Changing a nanobody against a Nocardiopsaceae regulatory protein

Our target is a regulatory protein from Nocardiopsaceae, possibly one domain of it: MRSIPVDTSQMVFIAAGSPRPKVKDRQTGEIKYNADGSPMWQLKVLAQVEDNDAETLLVSFPATNAITARLGTPLTVQGLTAIPWETNGRHGVAFSASSIAPLDLRRAAE

Our starting binder is this nanobody, numbered sequentially along the chain: QLQLVETGGGLVKPGGSLRLSCVVSGFPVSTAVMAWVRQAPGKELEWVSTILVREGLPYYEDSVRGRFTISTDNAKNTLYLQMSSLKPEDTAVYYCARIVPSSRGIGTTFDPWGQGTQVTVSS

Folding the sequences together gives this model.
């Protein structure tokens, strides 16, 4: 499966949901872990490139603790990659990131 | 060149209403991602509301949802915050801002900011 780096320099990211643990077994609820031992999470994100239509992405990322992301707040996203998939006549793009964090208002204002 | 000017603040009794206006110059509000942010005395900045104007998608901080409404008038290039059922804890300086990608790093930032308008809710 090919992993494609995404250029985020012209993108705005807005939280479009709450972070949820990514599970590897739905029956047990067992959490998927990153290679470094951190739990994996998923977060729905609105992404707007320049002044185009915004798109909803479901982004997987590792984090030691749940991030706090209020619906509608801006986010920082590092290391975004796109992974195209096709299964049983369906297709889409999965997204992963190295990290996601809420925008620190102290630094944005100062 | 880019400028945001907030107006509409003032003194209002609890339960009252105010409408804040943010007149935008230098870019069209119609395709922007805009926010209201406030700072109460002695407190840090607090996010209030975001609107993705192109999509018409508004978002609100929990404590203001149902009382505040963010909107735009694209013909006047103006952003609004309609505030109802005002409480003393809504007392703050209110700023409008545009959410943009950070040119100096990864992620997002606010650029530009308005000068702010004071809202005081007191008996």

Every structure and outcome here is a computer prediction, untested by experiment.

We begin with E55Q in the binder's CDR2. Glu55 hydrogen-bonds to the backbone of target Ala54 and sits near target Asp53. With this change, predicted binding improves. Gln55 keeps the bond and settles against Asp53, probably because a neutral amide removes the repulsion between negative charges. This variant becomes the current lead.

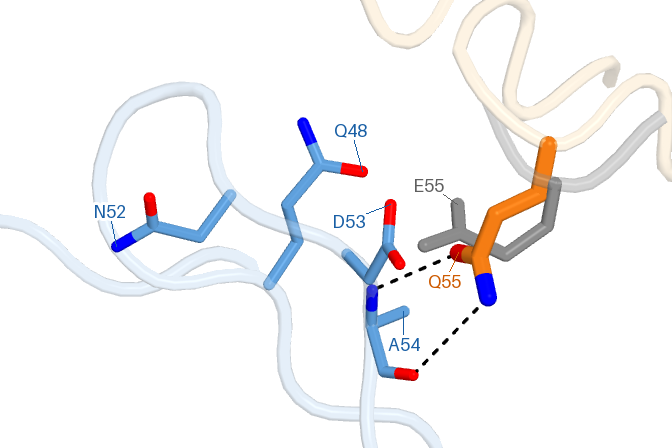
E55Q beside target Asp53 and Ala54, with the old side chain gray, the new one orange and target residues blue. Each close-up shows one of several predicted models, with close polar atoms joined by dashes; the description keeps to bonds found in a majority of the models.

Next is T31N in CDR1, where Thr31 touches target Asp51 and bonds through its backbone to target Gln48. The change is predicted to be neutral for binding. Asparagine preserves both contacts, which may explain why, and we keep threonine.

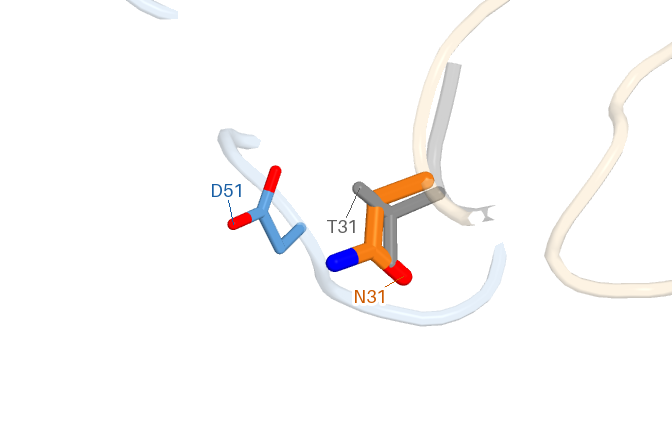
T31N beside target Asp51.

Q55Y/P101L replaces the glutamine beside target Asp53 and Ala54, along with a CDR3 proline lying against target Ser9 through Val12. If we introduce this pair, binding is expected to weaken greatly. The binder can no longer be placed reliably. Losing the rigid proline might reshape the loop, but we cannot single out either change.

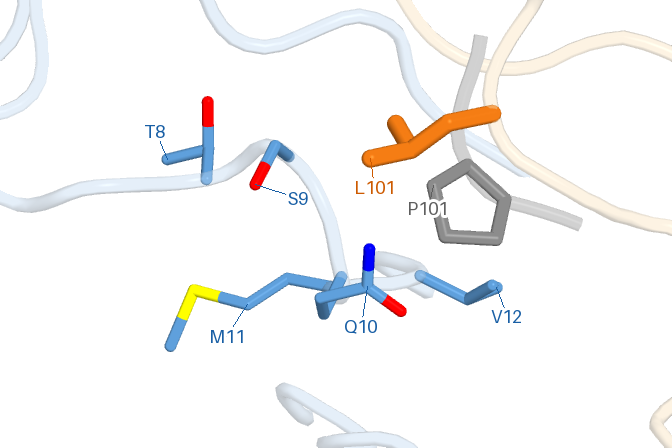
P101L beside target Thr8 through Val12.

We build G105N from the current lead, whose CDR3 Gly105 only grazes target Thr8. The variant is predicted to be neither stronger nor weaker. Asn105 adds hydrogen bonds to target Thr8 and Ser9, but these may merely replace bonds to water. Glycine stays.

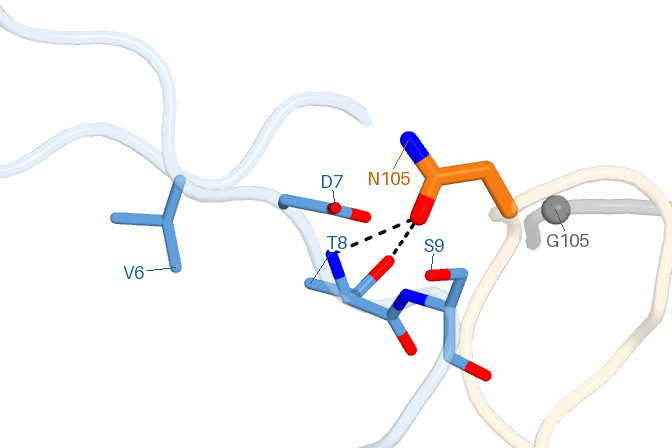
G105N near target Thr8 and Ser9.

Now consider T50H in CDR2, where Thr50 hydrogen-bonds to the backbone of target Gly72. Here, predicted binding suffers badly. His50 keeps that bond and presses against target Gly72 and Pro74, while binder Trp47 loses target Thr73. The ring probably crowds a closely fitted spot.

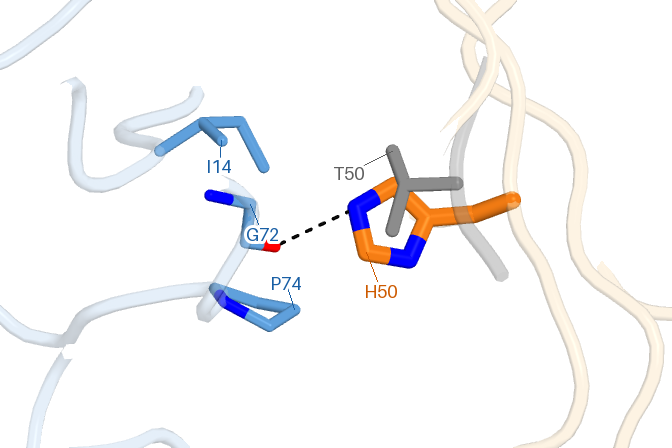
T50H near target Gly72 and Pro74.

V100T/T108S takes us back to CDR3. Val100 brushes target Val12, and Thr108 hydrogen-bonds to the backbones of target Phe13 and Leu75. The pair is favorable for predicted binding and joins the current lead. Thr100 remains peripheral, while Ser108 keeps the existing bonds and adds a backbone-to-backbone bond with Leu75. Dropping a methyl group at 108 may let the chains approach more closely, although neither change is tested alone.

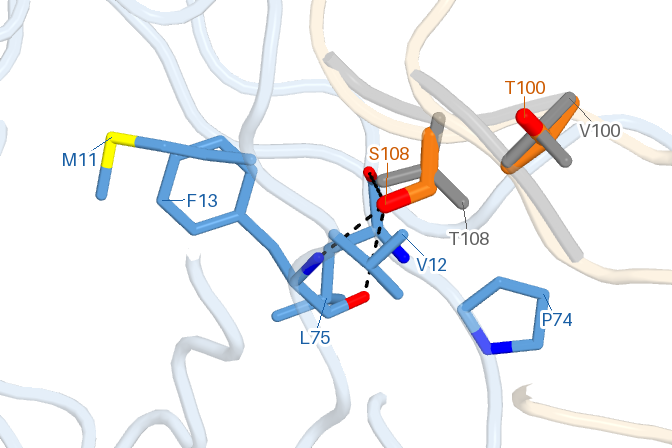
V100T/T108S with target Val12, Phe13 and Leu75.

V33A shortens a CDR1 valine resting on target Val12 and Ile14. If we introduce it, binding is expected to stay about the same. Ala33 scarcely reaches target Val12 and Gln48, suggesting that the original packing contributes little. We retain valine.

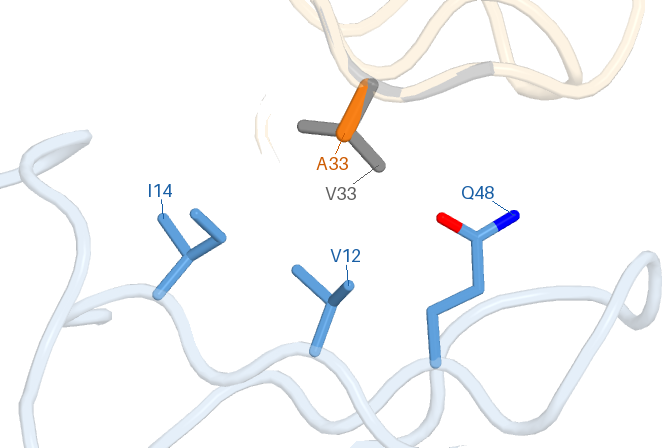
V33A near target Val12, Ile14 and Gln48.

In T31L/Y59W, we replace Thr31, now hydrogen-bonded to target Gln48 and Asp51, and CDR2 Tyr59, which lies against target Leu46, Leu71 and Gly72. This variant is modelled as no stronger or weaker than the current lead, which stands. Leu31 loses the hydrogen bonds, so they may be dispensable, and Trp59 covers the same patch as tyrosine.

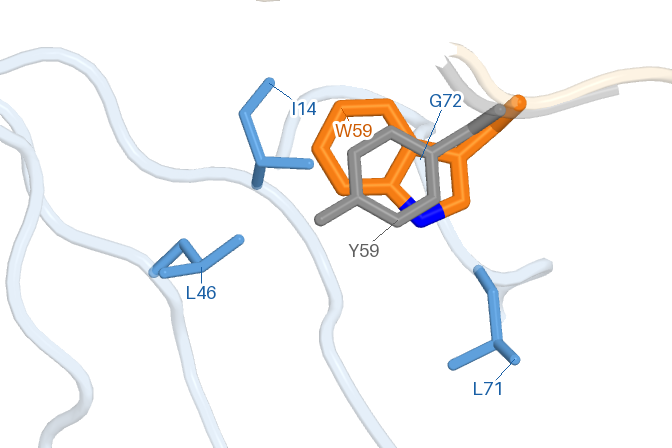
Y59W against target Leu46, Leu71 and Gly72.

G107W replaces a CDR3 glycine that skims target Met11, Phe13 and Leu75 through Val77. On this change, computed binding suffers severely. Trp107 meets target Thr76, but binder Ile106 loses its backbone bond to target Val77, and binder Ile99 leaves target Ile14. The large ring seems to pry the loop away.

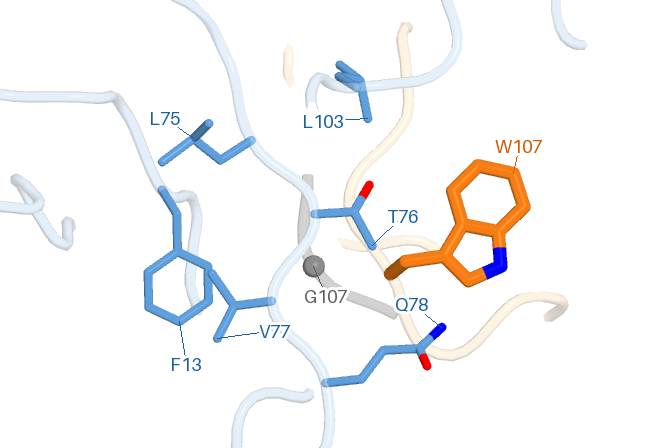
G107W alongside target Leu75 through Gln78.

Further along CDR3 comes F110M. Phe110 contacts target Pro74, Leu103 and Leu105. The change is predicted to be favorable for binding, and we carry it forward. Met110 holds Pro74 and Leu105 but gives up Leu103. The contacts alone don't explain the gain; perhaps a flexible hydrophobic chain fits with less strain.

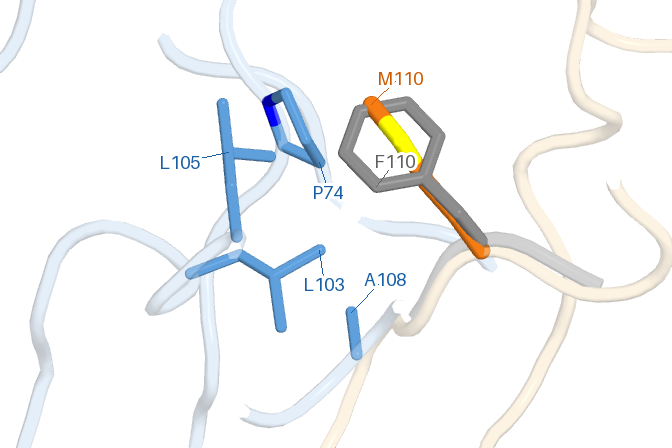
F110M among target Pro74, Leu103 and Leu105.

T50F/G107I alters Thr50, bonded to target Gly72, and Gly107, whose backbone now pairs with that of target Val77. If both changes go in, binding is expected to weaken sharply. No dependable bound arrangement emerges. Crowding is plausible, given how each position responds to bulk on its own.

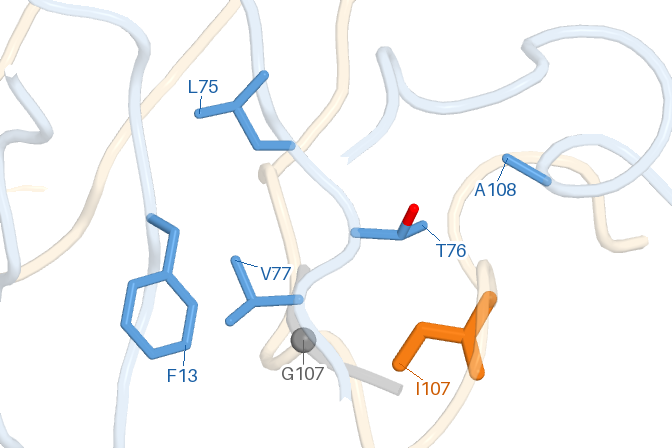
G107I laid onto the earlier design's pose, near target Leu75 through Val77.

Now take R54K/I106S. In CDR2, Arg54 bonds to the backbone of target Asp51, touches target Asn52 and forms a salt bridge with target Asp53. Ile106 pairs with the backbone of target Val77 and leans on target Gln78. The variant is predicted to bind about as strongly as the current lead, so we pass it over. Lysine keeps the salt bridge and hydrogen bond, and serine keeps the backbone pairing. These apparently matter more than the lost packing.

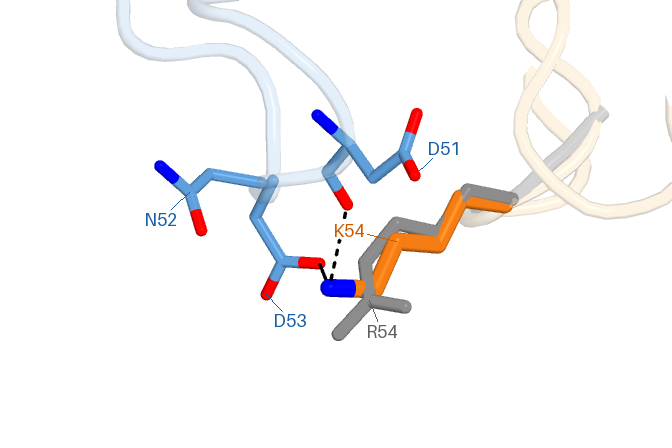
R54K beside target Asp51, Asn52 and Asp53.

G105F revisits the glycine in light contact with target Thr8 and Val77. In this case, predicted binding suffers. Phe105 gains a backbone bond to target Gly79, but binder Ile106 and Ser108 lose their backbone pairing with target Val77 and Leu75. Since asparagine is tolerated here, the larger ring probably displaces the loop.

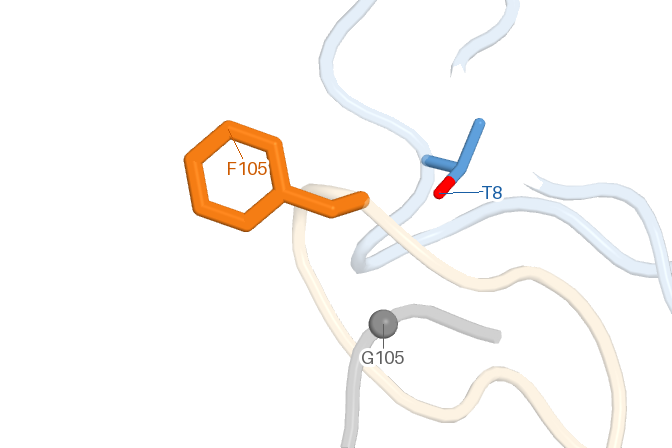
G105F near target Thr8.

I99R/M110V changes CDR3 Ile99, which touches target Ile14 and Pro74, and Met110, which touches target Pro74 and Leu105. The pair is strongly unfavorable for modelled binding. Arg99 reaches target Val12, Leu103 and the Phe13 backbone, while Val110 makes no lasting contact. Binder Thr50 also loses its hydrogen bond, and binder Glu61 its salt bridge to target Arg70. A charge in hydrophobic surroundings, a shortened side chain or both could be responsible.

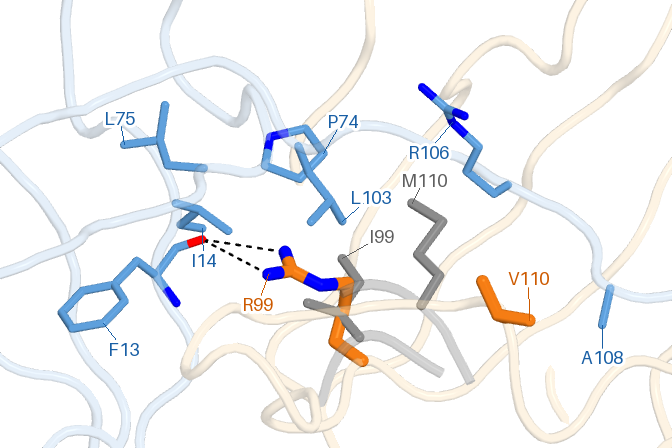
I99R/M110V with target Phe13, Ile14, Pro74 and Leu103.

T31H returns to the threonine bonded to target Gln48 and Asp51. If histidine goes in, predicted binding stays much the same. It reproduces those bonds, consistent with a permissive position, and the current lead remains.

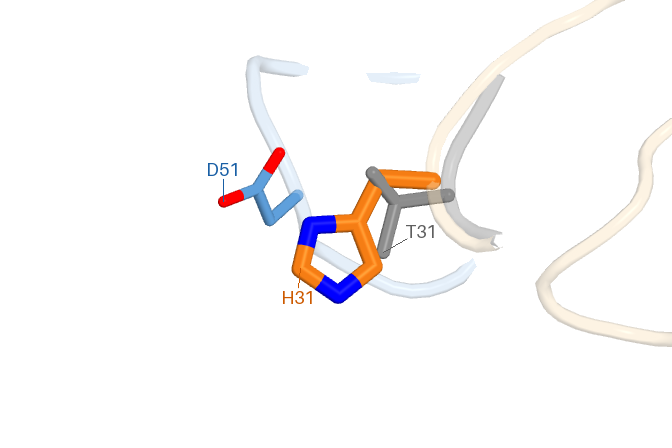
T31H beside target Asp51.

We next build Y59W alone, replacing the tyrosine against target Leu46, Leu71 and Gly72. It is computed to be neither the stronger nor the weaker binder. Trp59 also reaches target Ile14, but binder Glu61 loses its salt bridge, perhaps offsetting any gain. Tyrosine stays.

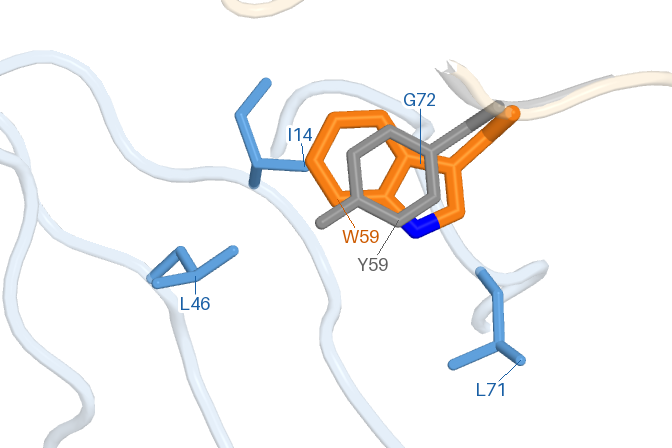
Y59W with target Ile14, Leu46, Leu71 and Gly72.

T50N/I106P changes Thr50, bonded to target Gly72, and Ile106, which meets target Val77 and Gln78. For this pair, predicted binding suffers greatly. Asn50 keeps its bond, but Pro106 only grazes target Thr8. Proline lacks a backbone amide hydrogen and restricts the loop's shape, which could explain the lost Val77 pairing, though asparagine may share the blame.

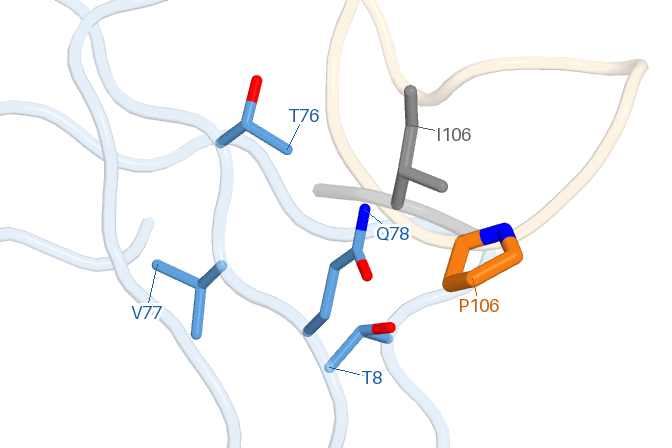
I106P near target Thr8, Val77 and Gln78.

V33I/T50N enlarges the valine touching target Val12 and replaces the threonine bonded to target Gly72. The combination is unfavorable for predicted binding. Ile33 adds contact with target Gln48 and Asn50 keeps its bond, yet binder Thr31 loses its hydrogen bonds and binder Trp47 leaves target Thr73. That loss at Trp47 echoes T50H and suggests a poor fit at 50, without isolating it.

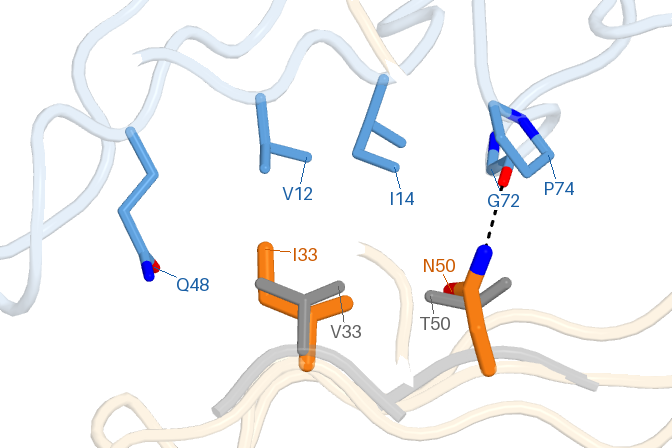
V33I/T50N with target Val12, Gln48 and Gly72.

I106F/S108F replaces Ile106, against target Val77 and Gln78, and Ser108, bonded to target Phe13 and Leu75. If we introduce both rings, binding is expected to weaken. Phe106 touches Gln78, and Phe108 meets target Pro74, Leu75 and Leu103, but the hydrogen bonds from binder residues 106 through 108 disappear. The new packing apparently cannot replace them.

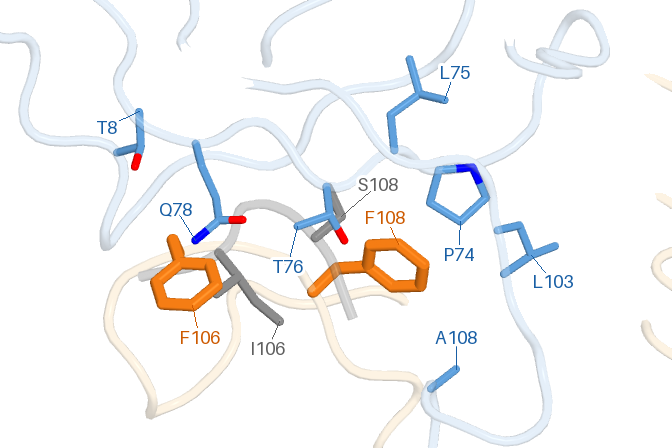
I106F/S108F with target Pro74, Leu75, Gln78 and Leu103.

Our best design overall carries E55Q/V100T/T108S/F110M and is predicted to bind far better than the starting nanobody: QLQLVETGGGLVKPGGSLRLSCVVSGFPVSTAVMAWVRQAPGKELEWVSTILVRQGLPYYEDSVRGRFTISTDNAKNTLYLQMSSLKPEDTAVYYCARITPSSRGIGSTMDPWGQGTQVTVSS

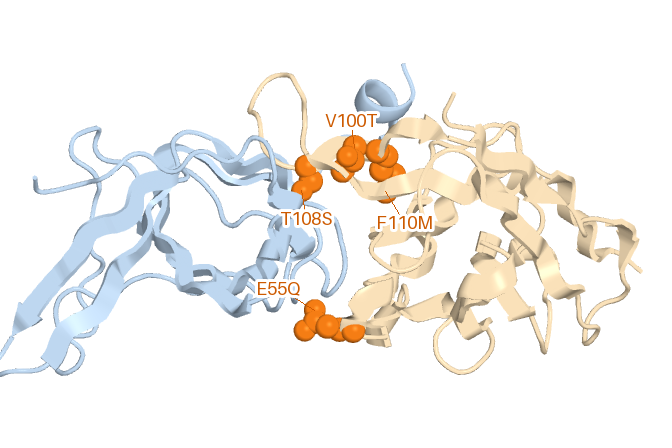
The whole final complex, with the target pale blue, the binder pale orange and the changed side chains as orange spheres.

So what does this target want? The predictions favor a CDR3 whose residues 106 through 108 pair closely with the target backbone at Leu75 and Val77. That points to glycine at binder position 107 and a small hydroxyl side chain at 108, with serine favored in company with Thr100. Around them, the best design has binder Ile99, Pro101 and the flexible Met110 supplying nonpolar packing, alongside framework Leu45, Trp47 and Trp113.

In CDR2, the predictions favor compact Thr50 against target Gly72 and neutral Gln55 beside target Asp53. Either arginine or lysine serves at binder position 54, and either tyrosine or tryptophan at 59, while position 31 accepts varied side chains. The predictions argue against bulky rings at binder positions 50, 105 and 107. From paired changes only, they also caution against Asn50, Arg99, Leu101, Pro106, Phe108 and Val110. Above all, they favor preserving the close backbone fit over adding side-chain contacts that disturb it.